# Design review: a minibinder for an archaeal DUF371 protein

The target is a DUF371 domain-containing protein from Archaea.

Target sequence: MEITIVGTGHKNINATHKTTLEITKEPYLTPTGDCIVGINIDKSMVDFSEEIREKIRSSDKIIVEIIVGDLKETIVGKGHKDLILNHPTDIVIRKSNFICPRTLIINADKSANDLNREIVERLKKGENLIFKIIIL

The starting design is a 78-residue minibinder: SRRRRRRRTLRRQARRLRRIAERFRRNNIDPKKDENAKEELEDSLNYFKRLKDLLLLLDDSDDFGDEDGAYNELASFQ

The site is mostly loops, including target Glu26 to Thr30, His87 to Thr89, Ser96 to Phe98 and Arg102, with Asp90 and Arg94 on strands. All structures and effects come from comparing computed models, not from measurement.

Each step makes substitutions in the reference, the best binder so far.

## 1. p.Glu39Leu

Swap in p.Glu39Leu and the binder is predicted to bind more weakly. On helix 2, Glu39 forms a salt bridge with target Arg94, hydrogen-bonds to Ser96 and rests against Phe98. Leucine only grazes target Ser96, and the lost contacts probably explain the decline.

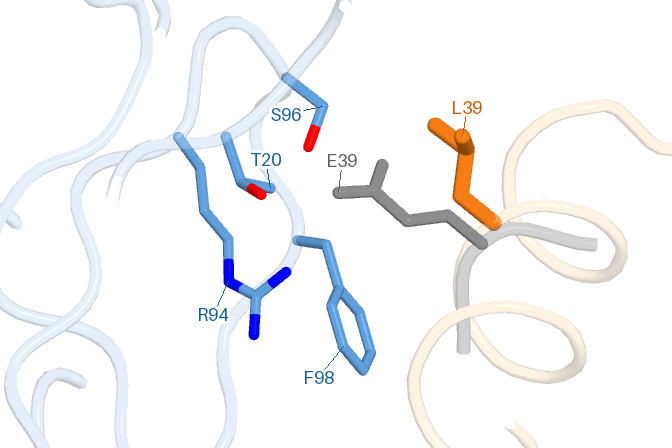
Binder p.Glu39Leu beside target Arg94, Ser96 and Phe98, with the old side chain gray, the new one orange and target residues blue. Only one of the repeated predictions is pictured each time, with dashes for its possible hydrogen bonds; some don't hold up in repeat predictions, and the text doesn't count them.

## 2. p.Thr9Leu/p.Asn28Gly

With p.Thr9Leu/p.Asn28Gly, predicted binding improves, and both substitutions carry forward. On helix 1, Thr9 has no lasting contact, whereas leucine reaches target Pro88, a natural nonpolar partner. Binder loop position 28 stays off the target. The new packing is a plausible cause, but neither substitution is tested alone.

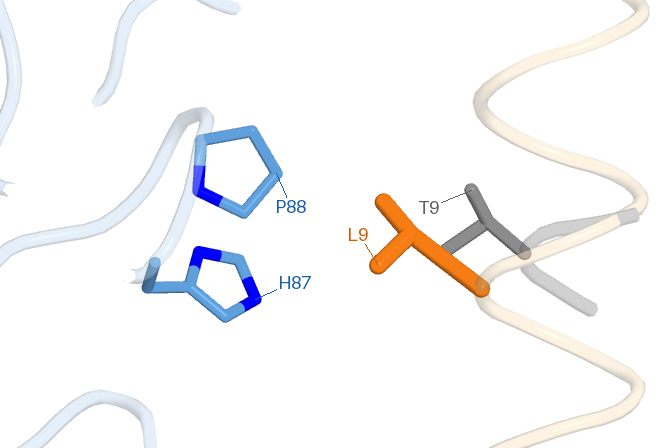
Binder p.Thr9Leu beside target His87 and Pro88.

## 3. p.Asp43His/p.Tyr47Phe

In the p.Asp43His/p.Tyr47Phe variant, predicted recognition is far poorer, with no reliable bound arrangement. On helix 2 of the reference, Asp43 pairs with target Arg94 and Arg102, while Tyr47 hydrogen-bonds to target His87. Histidine lacks the negative charge and phenylalanine the hydroxyl, so either loss could be responsible.

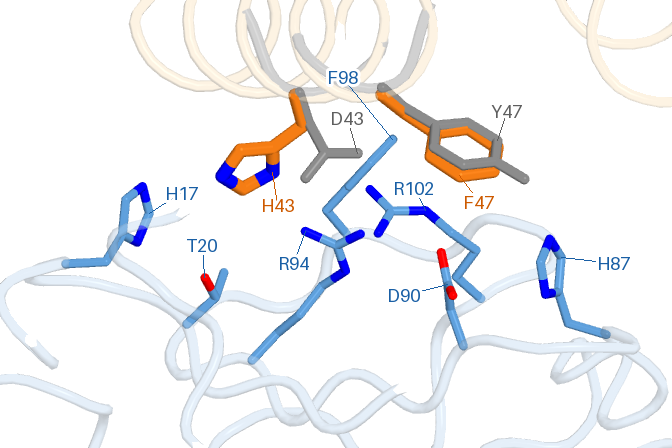
Binder p.Asp43His/p.Tyr47Phe, laid onto the reference pose, near target His87, Arg94 and Arg102.

## 4. p.Arg6His

Evaluated against the reference, p.Arg6His is predicted to bind more weakly. On helix 1, Arg6 forms a salt bridge with target Glu26. Histidine hydrogen-bonds and packs there instead, while binder Leu54 loses contact with that glutamate. A shorter, mostly neutral side chain seems a poor replacement for the charge pair.

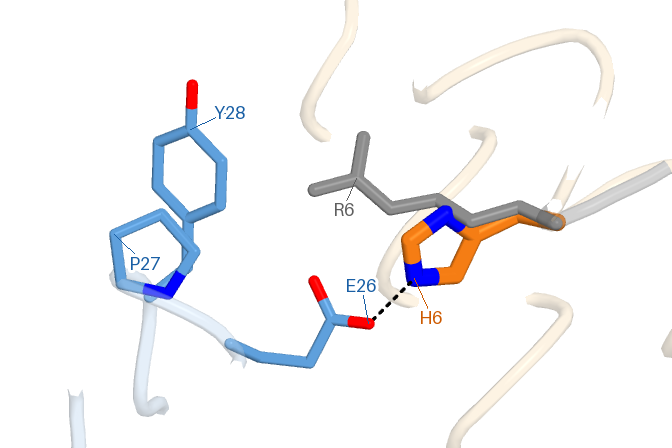
Binder p.Arg6His beside target Glu26, Pro27 and Tyr28.

## 5. p.Glu39Met/p.Ser44Asp

Swapping in p.Glu39Met/p.Ser44Asp gives a much weaker predicted binder that cannot be placed with confidence. Methionine cannot reproduce Glu39's hydrogen bond to target Ser96. Aspartate adds charge where Ser44, also on helix 2, brushes target Phe98. Their effects cannot be separated.

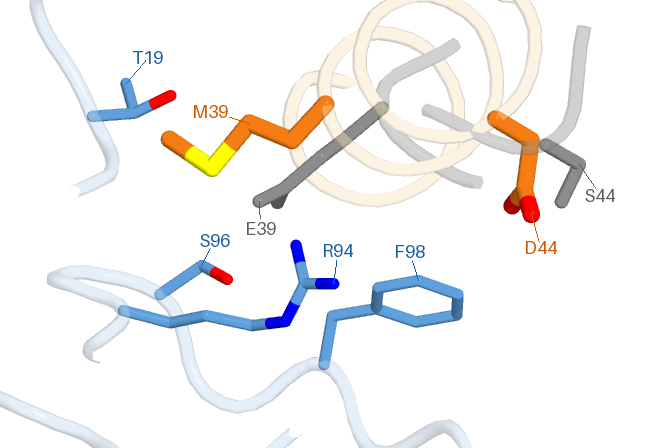
Binder p.Glu39Met/p.Ser44Asp near target Arg94, Ser96 and Phe98.

## 6. p.Glu39Tyr

For p.Glu39Tyr, the prediction is far worse than the reference, again without a dependable pose. The glutamate that hydrogen-bonds to target Ser96 gives way to a large ring. Its bulk may be hard to accommodate, though no contacts are available to confirm this.

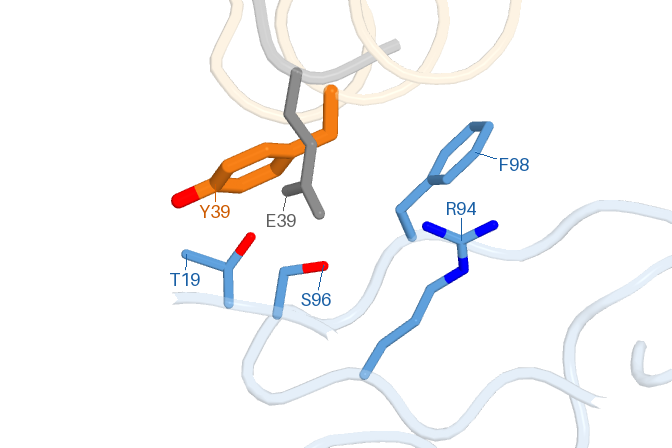
Binder p.Glu39Tyr near target Arg94, Ser96 and Phe98.

## 7. p.Arg16Glu

The p.Arg16Glu variant is predicted to recognize the target better and becomes the reference. On helix 1, Arg16 lies against target Cys100, while glutamate makes no steady contact. Binder Arg50 gives up salt bridges to target Glu22 and Asp90, leaves the vicinity of Arg102 and hydrogen-bonds to the Tyr28 backbone. Reduced repulsion between positive charges may explain the gain.

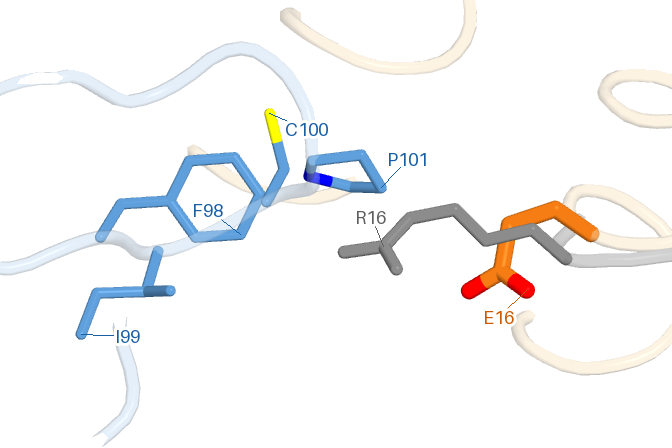
Binder p.Arg16Glu near target Phe98, Cys100 and Pro101.

## 8. p.Arg6His/p.Leu57Phe

On evaluation, p.Arg6His/p.Leu57Phe is predicted to bind much more weakly. Histidine again replaces the salt bridge to target Glu26 with a hydrogen bond, while Phe57 on helix 2 keeps leucine's contact with target Tyr28. Binder Arg50 loses its backbone hydrogen bond and returns to its earlier acidic partners. Step 4 casts suspicion on the histidine.

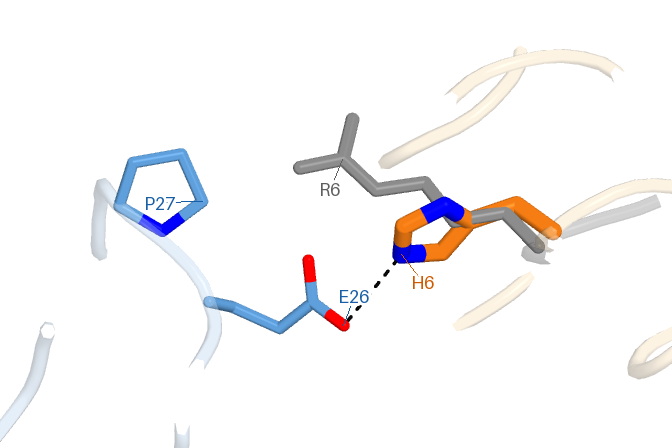
Binder p.Arg6His beside target Glu26 and Pro27.

## 9. p.Arg6His

Put in p.Arg6His alone and predicted binding falls sharply, so the previous loss does not require Phe57. His6 still hydrogen-bonds to target Glu26, but binder Arg5 leaves target Thr89 and Arg50 releases the target Tyr28 backbone. New salt bridges, including binder Arg2 to target Glu26, apparently do not compensate.

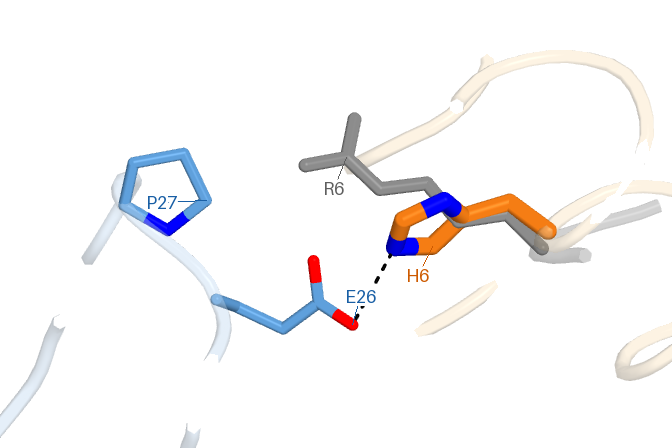
Binder p.Arg6His with target Glu26 and Pro27.

## 10. p.Asp53Gln/p.Leu58Ala

The comparison for p.Asp53Gln/p.Leu58Ala predicts better binding, and both substitutions are kept. Neither original helix 2 residue holds a contact. Glutamine, longer than aspartate and uncharged, settles against target Tyr28, while Ala58 stays clear. That packing may help, although the credit belongs to the pair.

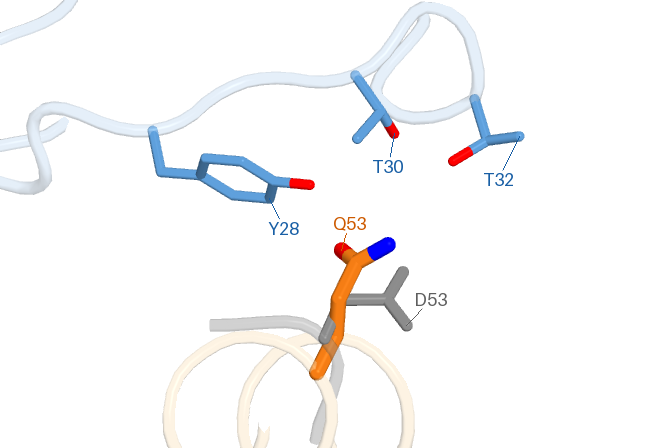
Binder p.Asp53Gln near target Tyr28, Thr30 and Thr32.

## 11. p.Arg6Tyr/p.Glu40Met

In the p.Arg6Tyr/p.Glu40Met variant, modelled recognition is far poorer. Tyrosine hydrogen-bonds to target Glu26 but offers no charge, while Met40 on helix 2 preserves glutamate's packing against target Phe98. Binder Arg50 again loses its backbone hydrogen bond. The resemblance to step 9 suggests position 6 without isolating it.

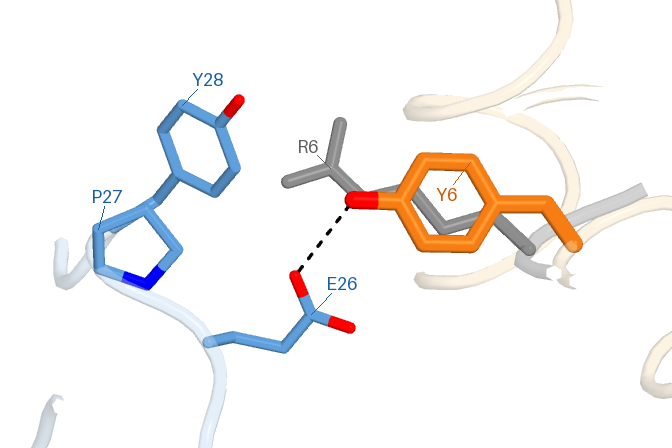
Binder p.Arg6Tyr beside target Glu26, Pro27 and Tyr28.

## 12. p.Arg5Thr/p.Glu39Val

Evaluated together, p.Arg5Thr/p.Glu39Val are predicted to bind about as strongly as the reference, which stays. On helix 1, Arg5 lies against target Pro88 and Thr89, whereas threonine only skims Pro88. Val39 loses the hydrogen bond to target Ser96 and scarcely reaches Phe98. The contacts do not explain this tolerance, but Glu39 is evidently replaceable in this context.

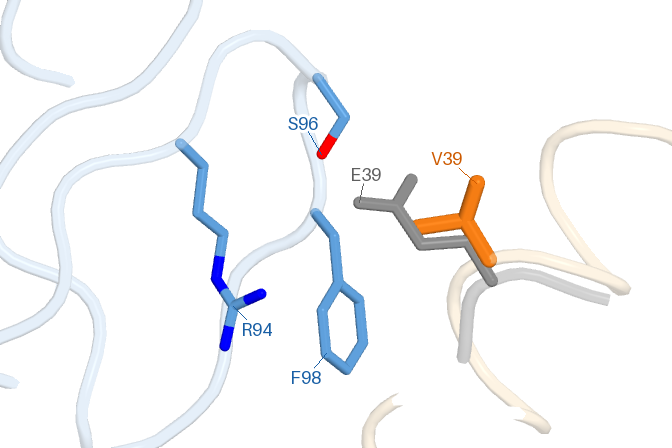
Binder p.Glu39Val near target Arg94, Ser96 and Phe98.

## 13. p.Asp43Lys/p.Leu54Phe

Introduce p.Asp43Lys/p.Leu54Phe and predicted binding is far weaker, with no trustworthy pose. Lysine puts a positive charge where aspartate pairs with target Arg94 and Arg102. Phenylalanine adds bulk where Leu54, on helix 2, meets target Glu26 and Tyr28. Repulsion is a likely cause, but crowding could contribute.

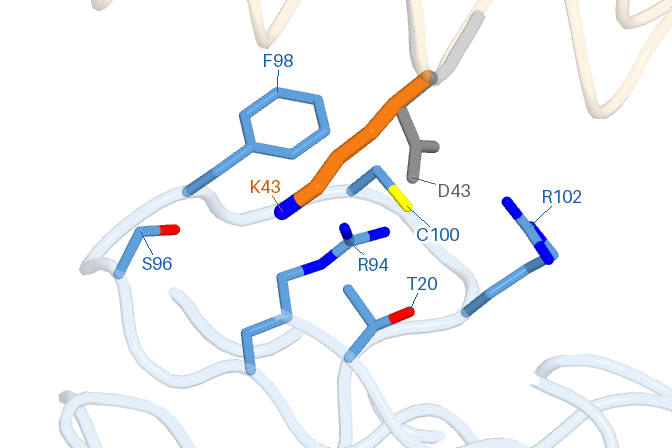
Binder p.Asp43Lys, laid onto the reference pose, near target Arg94, Phe98 and Arg102.

## 14. p.Arg6Ile/p.Leu54Met

For p.Arg6Ile/p.Leu54Met, the computed result is far worse. Isoleucine cannot form a salt bridge and hardly reaches target Glu26, while Met54 keeps Glu26 but loses Tyr28. Binder Arg5 abandons target Pro88 and Thr89 to pair with Glu26, apparently an inadequate stand-in. Either substitution may contribute.

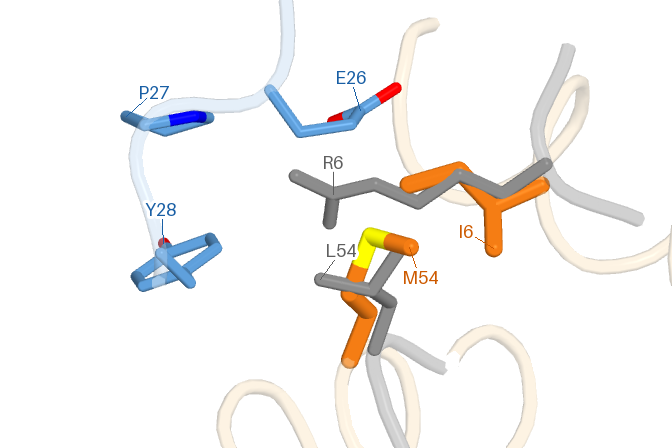
Binder p.Arg6Ile/p.Leu54Met beside target Glu26, Pro27 and Tyr28.

## 15. p.Gln53Leu

In the p.Gln53Leu variant, predicted recognition roughly equals that of the reference, which is retained. Leucine gives up glutamine's packing on target Tyr28 and only brushes Thr30. That packing therefore seems dispensable, and step 10 may owe more to removing aspartate or to Ala58.

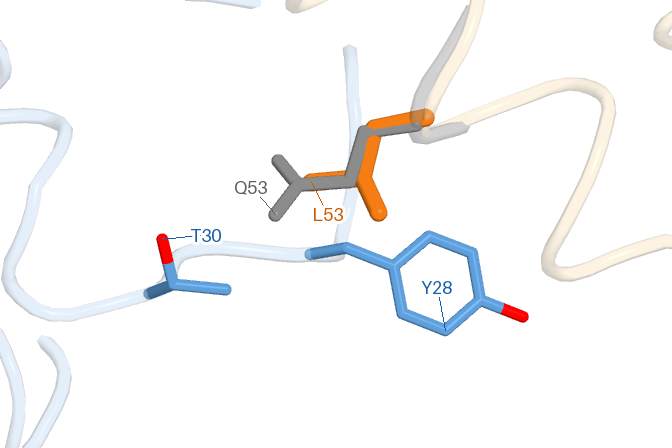
Binder p.Gln53Leu near target Tyr28 and Thr30.

## 16. p.Arg6Tyr/p.Lys49Leu

Once evaluated, p.Arg6Tyr/p.Lys49Leu is predicted to bind much more weakly. Tyr6 hydrogen-bonds to target Glu26, and binder Arg5 leaves target Pro88 to pair with that glutamate. Position 49 on helix 2 has no steady contact before or after, making the loss of Arg6 the likelier cause.

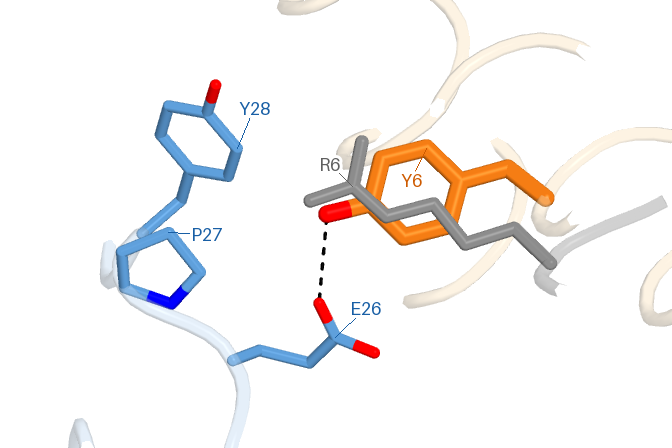
Binder p.Arg6Tyr with target Glu26, Pro27 and Tyr28.

## The best design

The step 10 design, p.Thr9Leu/p.Arg16Glu/p.Asn28Gly/p.Asp53Gln/p.Leu58Ala, is best overall. It is predicted to bind far better than the start, with a confidently modelled interface.

Final sequence: SRRRRRRRLLRRQARELRRIAERFRRNGIDPKKDENAKEELEDSLNYFKRLKQLLLLADDSDDFGDEDGAYNELASFQ

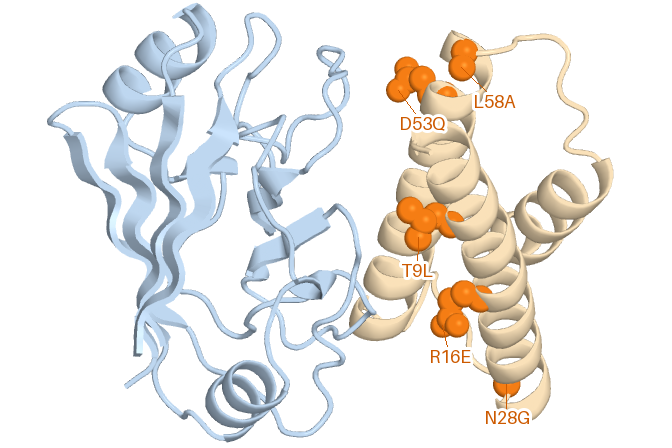
The final complex, with the target pale blue, the binder pale orange and side chains that differ from the start as orange spheres.

## What the target wants

The predictions favor complementary charges at two points: binder Arg6 against target Glu26, and binder Asp43 between target Arg94 and Arg102. Every variant replacing either fares worse, although Asp43 is only changed alongside another residue. They also favor keeping binder Tyr47, whose hydroxyl reaches target His87, and Arg50, whose hydrogen bond to the target Tyr28 backbone accompanies the best designs.

Around these, the models favor leucines at binder position 9, against target Pro88, and at 54 and 57, against target Tyr28. Glutamate is preferred to arginine at binder position 16, while 53 accepts glutamine or leucine. Glutamate is the safest choice at binder position 39, near target Ser96 and Phe98, though valine is tolerated alongside Thr5.

The predictions argue against histidine, tyrosine or isoleucine at binder position 6, loss of the acid at 43, and larger nonpolar or aromatic side chains at 39. Extra salt bridges elsewhere are no guarantee, since several of the poorest predicted binders gain them.